The binder covered a patch of a 2OG-Fe(II) oxygenase where strands, loops and a short helical stretch met, bringing aromatic side chains together with polar and charged ones. Every structure and outcome described here came from computation, and none from measurement.

The target's sequence was: MNPVIIDGFLKHDEFKKLQTYMMSPDFQWRFMPVISHINEKGNKFQFVHLFYQNCKPISPDYSILTPVFRAINMKSLYRIKSNLLTRTPEIVENDFHYDVSDFTPEQAKHWTTSILYINSNNGYTKFETGEKIESVENRLITFSANLRHTGASCSDERSRVVINFNYFT

The starting design, a 66-residue minibinder, was: MSERLEIAKKILKKILRRRRRRRDGGDFDEFDQNQISFLIAILQALAKDGDEDASELLEELQKLRR

Predicted structure:
């Protein structure tokens, strides 16, 4: 199944407010010494911010997501997490994964993943099918959570920032 | 009974079997905490669609998390 792509997803002013805050010094990122899994090699790392986990909001910044919730009817939420990959000299693709490793493909097919791209850069999301989706600010892509994918770092900006939503429709 | 409800019931049975095997009142491990969160999310979606069986299971499951 191919991802659905929507450009210009949020109203311009609402998107710029979200982008400016998430990319400011005031937005808190937690260092994670792995990208895909704890045993991966290559000294890979990322930064994360968890908005929603364990059936509740866990971030003091949860309310910045309100424009997204107005635009998408998410009947129930599983996890909302933003990721920041720092720039690398050349684009680095990471291992393909499911967003939540504790589930079988049959379990995962019942929920939906959306990714909101916060900044434009030459990194991308790549699916096992080979399709690449460029990082374009205010782009939303939506696909079934049982579709394996990976993120690729950027080489032309300081970072690549996305918000990942896992939910039921 | 929907496919989502059948999957939810299978997951719950496995969680309860793993809980019974634990001795000394152990808490749910991270794997089962994630499975419970998935279960709550899928049951919430079903309850919003009016599934009464899902609503009853959701109440039972939330008691287990206490």
């Amino acid at each position: 199944m191919n991802p659905v792509i929507i450009d210009g997803f949020l109203k311009h002013d609402e998107f710029k407010k979200l982008q400016t805050y998430m990319m400011s010094p005031d937005f808190q990122w937690r260092f994670m010494p792995v990208i895909s899994h704890i045993n991966e090699k290559g000294n890979k790392f990322q930064f994360v911010h968890l908005f929603y986990q364990n059936c509740k909001p866990i971030s003091p910044d949860y309310s910045i997501l309100t424009p997204v919730f107005r635009a998408i009817n998410m009947k129930s939420l599983y996890r909302i997490k933003s990721n920041l990959l720092t720039r690398t000299p050349e684009i680095v693709e990471n291992d393909f994964h499911y967003d939540v490793s504790d589930f079988t493909p049959e379990q995962a097919k019942h929920w939906t993943t959306s990714i909101l791209y916060i900044n434009s850069n030459n990194g991308y999301t790549k699916f096992e099918t080979g399709e690449k989706i460029e990082s374009v600010e205010n782009r939303l892509i939506t696909f079934s959570a049982n579709l394996r994918h990976t993120g690729a770092s950027c080489s032309d900006e300081r970072s690549r920032v996305v918000i990942n939503f896992n939910y039921f429709t | 009974m929907s496919e989502r409800l059948e999957i939810a019931k299978k997951i719950l049975k496995k969680i309860l079997r793993r809980r019974r095997r634990r001795r000394d009142g152990g808490d749910f491990d991270e794997f089962d905490q994630n499975q419970i969160s998935f279960l709550i999310a899928i049951l919430q979606a079903l309850a919003k669609d009016g599934d009464e069986d899902a609503s009853e299971l959701l109440e039972e499951l939330q008691k287990l998390r206490r």

The binder's first helix lay against the target's helical stretch around His110. Its second helix ran from the target's Asp102 across Phe168 to Lys75, while its third touched the target only through its end. Each trial made one or two swaps in the best design so far, which at the outset was the starting design.

In the first trial, E3R and A41T, both within the binding region, were predicted to strongly disfavor binding. The binder's Glu3 had formed a salt bridge with the target's Lys109 and rested against His110, while its Ala41 lay against the target's Phe168 and made a backbone hydrogen bond to Ser76. The variant could not be placed reliably on the target. Charge repulsion from arginine or crowding by threonine may have been responsible.

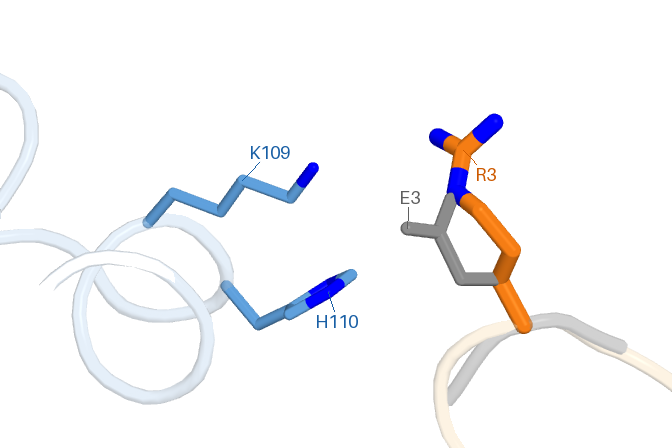
E3R is overlaid on the earlier pose near Lys109 and His110, with the old side chain gray, the new one orange and target residues blue. These views use one predicted model apiece and draw its polar contacts as dashes; some don't hold up in repeat predictions, and the text doesn't count them.

The next trial modeled F38M with A45Q, and the pair appeared to impair binding severely. The binder's Phe38 had nestled among the target's Tyr78, Phe103, Gln107, Trp111 and Phe168, and its Ala45 against Lys75 and Phe168. No dependable pose emerged. Methionine lacks a flat ring and glutamine needs more room than alanine, but their effects could not be separated.

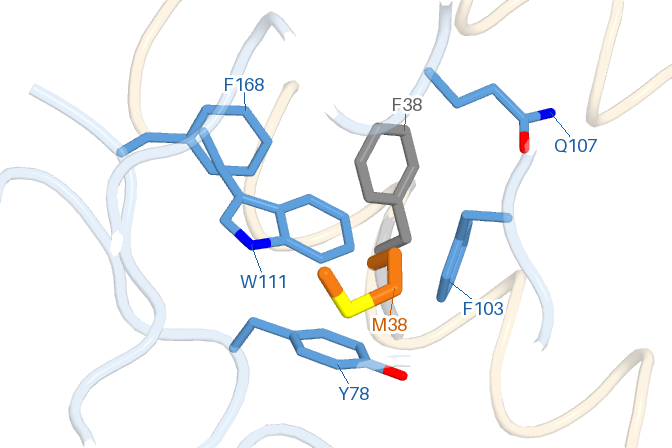
F38M is overlaid on the earlier pose among the target's Tyr78, Phe103, Gln107, Trp111 and Phe168.

The E3Q variant's predicted affinity sank far below that of the best design so far, and its placement became uncertain. Glutamine keeps roughly the shape of glutamate without the charge, which suggested that attraction to the target's Lys109 mattered more than simply filling the space.

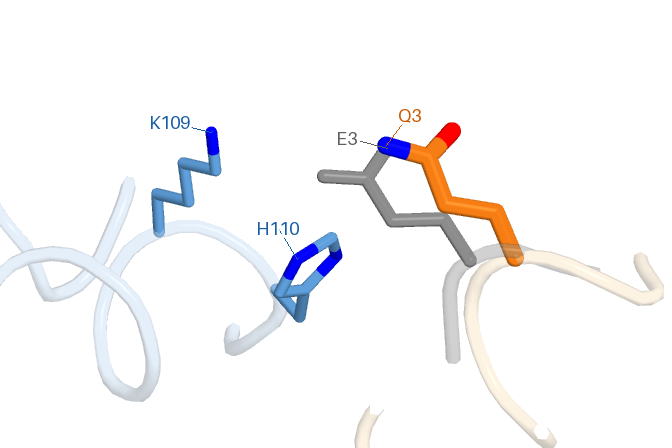
E3Q is shown beside the target's Lys109 and His110.

The F38N variant was predicted to bind much worse, with no convincing docked arrangement. Asparagine is small and polar, so it probably could neither fill the largely aromatic pocket that had held the binder's Phe38 nor satisfy its own hydrogen-bonding needs there.

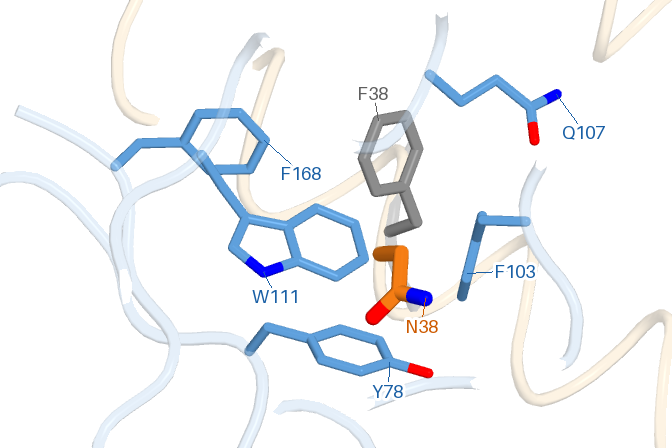
F38N is overlaid on the earlier pose among the target's Tyr78, Phe103, Trp111 and Phe168.

Introducing E30D and A45Y sharply decreased the computed affinity and left the pose in doubt. The binder's Glu30 had no lasting contact with the target, whereas its Ala45 sat close against Lys75 and Phe168. A bulky tyrosine in that space was the likelier cause, although aspartate, which suits helices less well than glutamate, could have contributed.

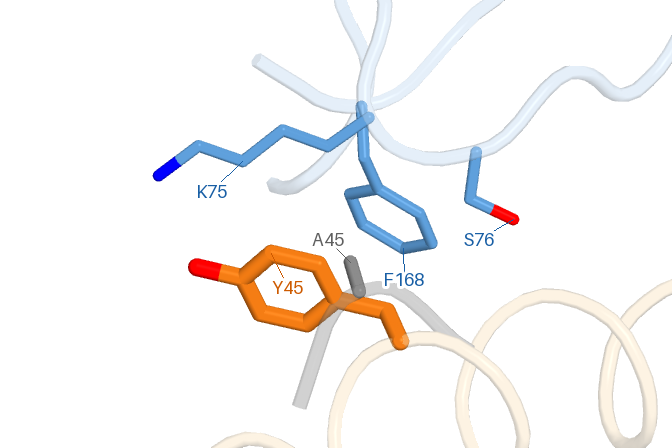
A45Y is shown near the target's Lys75, Ser76 and Phe168.

After Q35Y and A41L, the predicted affinity was far lower. The binder's Gln35 had hydrogen-bonded to the backbone of the target's Asp102 and leaned on Phe103. Tyrosine may have lost that bond, or leucine may have pushed the helix away from the target's Ser76 and Phe168, where Ala41 had fitted. No trustworthy pose remained to distinguish these possibilities.

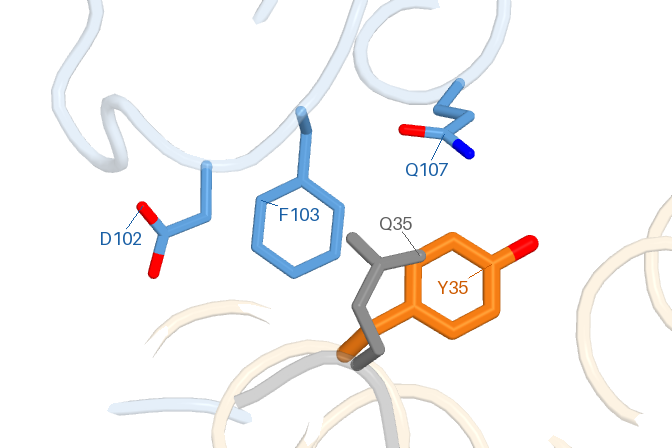
Q35Y is overlaid on the earlier pose near the target's Asp102, Phe103 and Gln107.

The swap E3A, in the binder's first helix, heavily disfavored binding in the prediction, and no clear pose was found. Alanine suits helices well, so the likely problem was the missing carboxylate for the target's Lys109, perhaps along with reduced contact with His110.

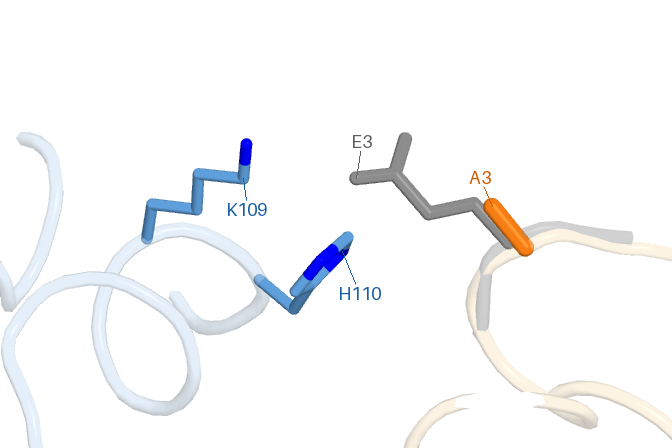
E3A is overlaid on the earlier pose beside the target's Lys109 and His110.

When S37T was modeled, it appeared to impair binding greatly. The binder's Ser37 had hydrogen-bonded to the target's Asn54 and touched Tyr78, but the variant had no reliable placement. Threonine keeps the hydroxyl, so its extra methyl group may have crowded the site or strained the helix.

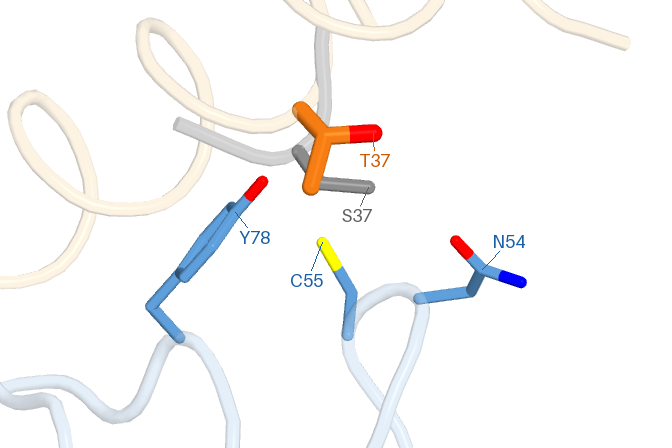
S37T is shown near the target's Asn54, Cys55 and Tyr78.

The E3P variant's computed affinity fell well below that of the best design so far, with its position on the target unresolved. Proline cannot form a salt bridge with the target's Lys109. It also restricts the backbone, but the lost charge was the explanation shared with the other swaps here.

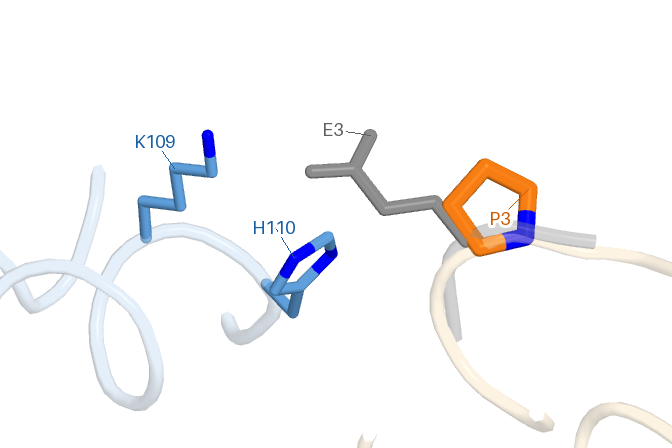
E3P is overlaid on the earlier pose beside the target's Lys109 and His110.

The A45D variant was expected to bind far worse and gave no credible pose. Aspartate might have seemed a good partner for the target's Lys75, but the binder's Ala45 had also touched Phe168. Like the glutamine and tyrosine tried earlier, it was probably too large or too polar for this close approach.

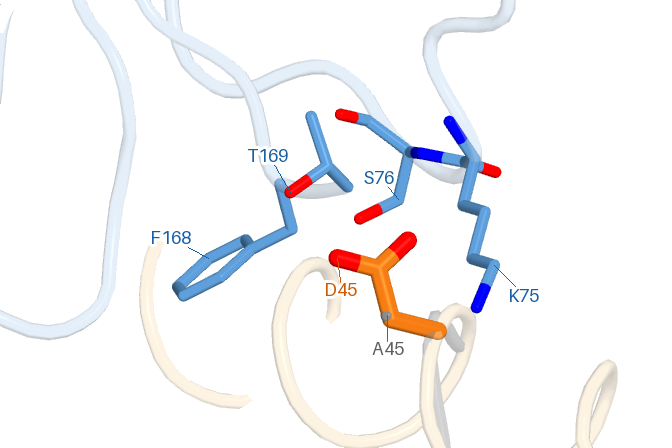
A45D is overlaid on the earlier pose near the target's Lys75, Ser76, Phe168 and Thr169.

Introducing E3R on its own decreased the predicted affinity, again without a secure pose. A positive side chain facing the target's Lys109 would replace attraction with repulsion. The drop was less severe than with A41T alongside, hinting that threonine had carried its own cost. The contacts did not explain why arginine lost less than the uncharged replacements.

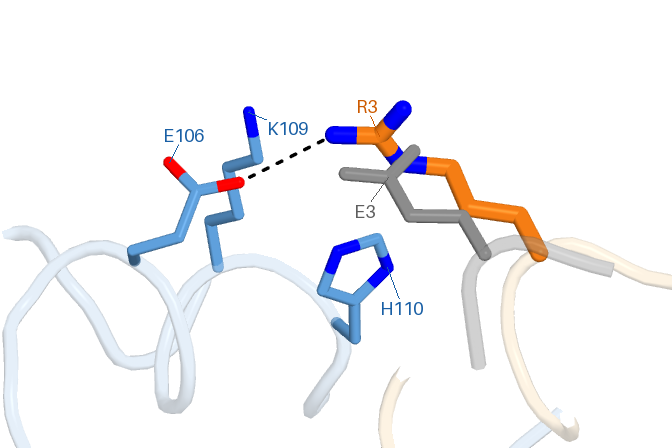
E3R is shown near the target's Glu106, Lys109 and His110.

After E3L and I42V, the modeled affinity was much lower and the docking uncertain. Leucine removed the charge that paired with the target's Lys109, while valine shortened the binder's Ile42, which had rested on the target's Phe168. Given the earlier losses at position 3, the result said little about valine itself.

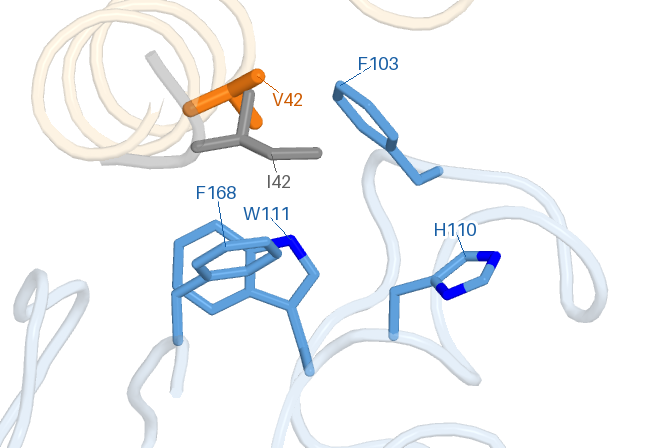
I42V is shown near the target's Phe103, His110, Trp111 and Phe168.

Together, F38S and R65F were predicted to disfavor binding strongly, leaving no well-defined pose. Serine would leave the pocket around the binder's Phe38 mostly empty, and phenylalanine could not reproduce the hydrogen bond from its Arg65 to the backbone of the target's Asn54. Either loss could have mattered.

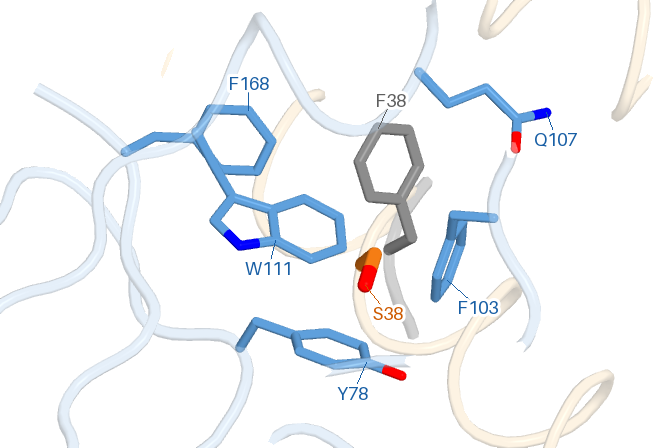
F38S is overlaid on the earlier pose among the target's Tyr78, Phe103, Trp111 and Phe168.

The next trial modeled L61V, which appeared to enhance binding. Neither leucine nor valine at this position in the binder's third helix touched the target consistently, so the contacts did not explain the gain. The variant became the best design so far.

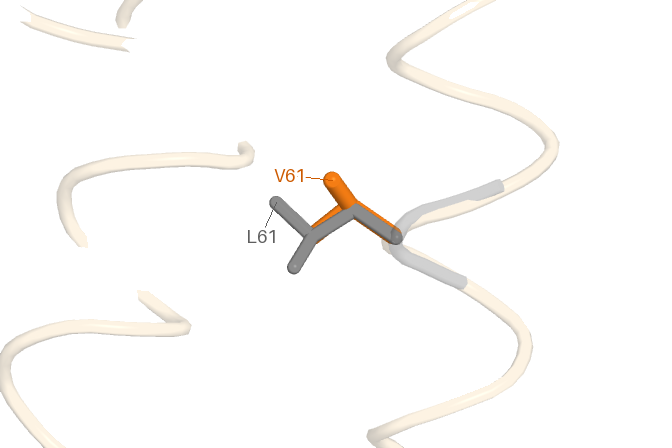
L61V is shown with no target residue close enough to draw.

The I11V variant's predicted affinity rose above that of the best design so far. With L61V in place, the binder's Ile11 had only grazed the target's Gln107, whereas Val11 settled against it. The shorter side chain may have let the first helix sit more snugly. The swap was carried forward alongside L61V.

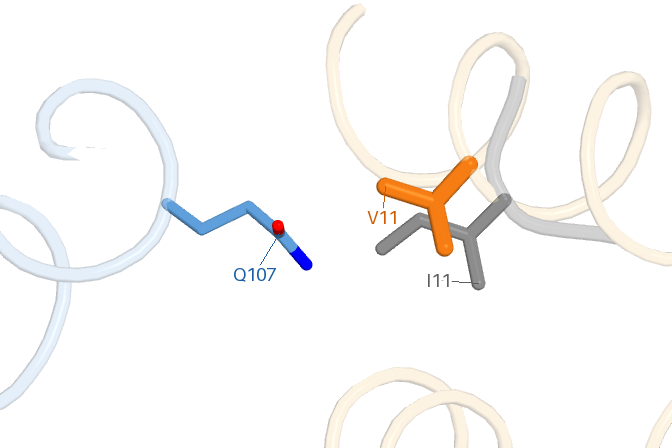
I11V is shown beside the target's Gln107.

The K10L variant was predicted to bind much worse and could not be docked with confidence. In the best design so far, the binder's Lys10 formed a salt bridge with the target's Glu106. Leucine offered that acid no partner, which probably accounted for the loss, and lysine was retained.

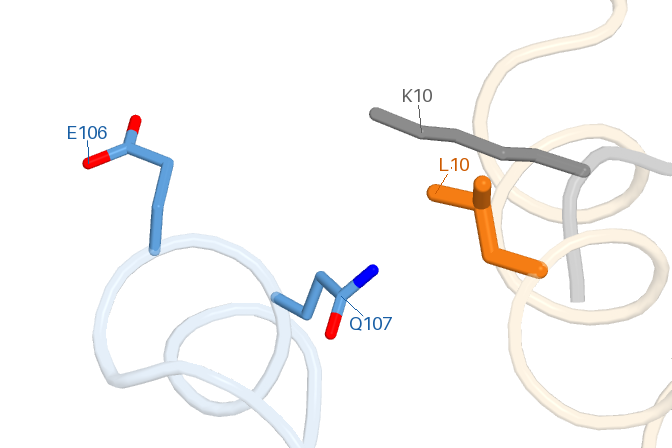
K10L is shown near the target's Glu106 and Gln107.

Introducing F38W and Q44R increased the computed affinity. The binder's Trp38 kept the contacts with the target's Phe103, Gln107, Trp111 and Phe168 and also reached Tyr78, which Phe38 no longer touched in the best design so far. The binder's Gln44 had merely brushed the target's Ser76, whereas Arg44 hydrogen-bonded to Tyr52 and the backbone of Cys55. The binder's Ala41 also gained contact with Tyr78, and its Ala45 with Lys75. A broader ring and a longer hydrogen-bond donor both plausibly helped, but neither was tested alone. Both were kept.

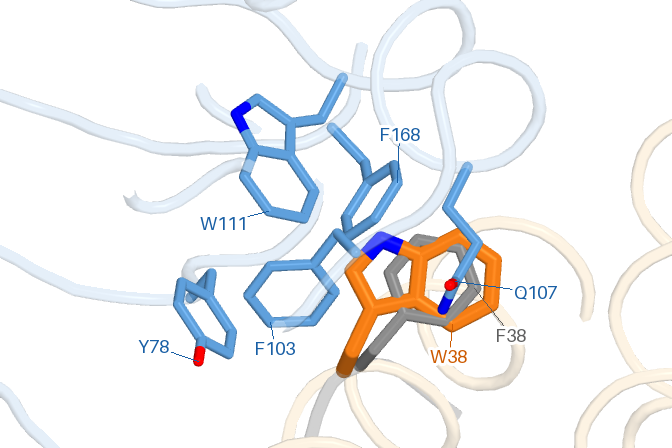
F38W is shown among the target's Tyr78, Phe103, Gln107, Trp111 and Phe168.

After I7V, the predicted affinity was about the same. The binder's Ile7 had lain against the target's Glu106 and His110, while valine only skimmed His110. That contact apparently had some slack, but shortening it brought no gain, so isoleucine stayed.

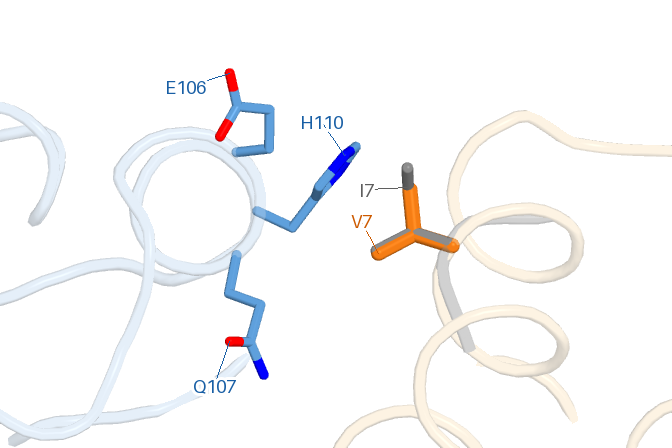
I7V is shown near the target's Glu106, Gln107 and His110.

The best design overall carried I11V, F38W, Q44R and L61V. It had a confidently modeled interface and was predicted to bind far better than the starting design.

Its sequence was: MSERLEIAKKVLKKILRRRRRRRDGGDFDEFDQNQISWLIAILRALAKDGDEDASELLEEVQKLRR

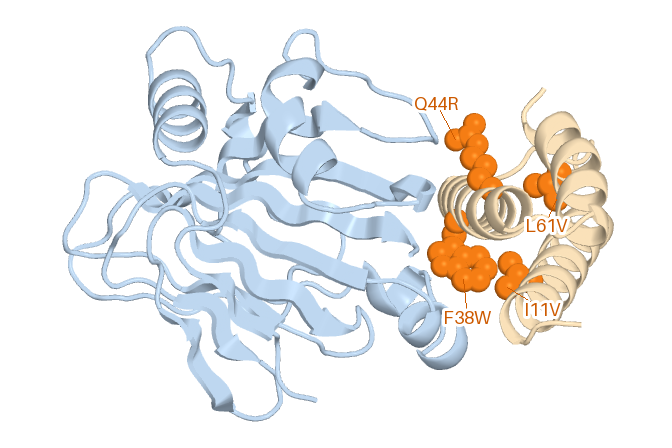
The final complex is shown with the target pale blue, the binder pale orange and the side chains that differ from the start as orange spheres.

Taken together, the predictions favored a large aromatic side chain at binder position 38, filling the pocket formed by the target's Tyr78, Phe103, Gln107, Trp111 and Phe168. Tryptophan there fared best in company with Arg44, which reached the target's Tyr52 and Cys55. Nearby, they favored small residues where the second helix ran close to the target: serine at 37, alanine at 45 and, on evidence from paired swaps only, alanine at 41.

Along the first helix, they favored complementary charges, with Glu3 facing the target's Lys109 and lysine at 10, although that residue's salt bridge to Glu106 was not seen in the final model. Valine was preferred at 11, and isoleucine and valine served about equally at 7. Valine at 61 helped for reasons the contacts left open. The changes to avoid, by these predictions, were removing or reversing the charge at 3, removing it at 10, putting a small polar residue at 38, and adding bulk or charge at the tight positions of the second helix.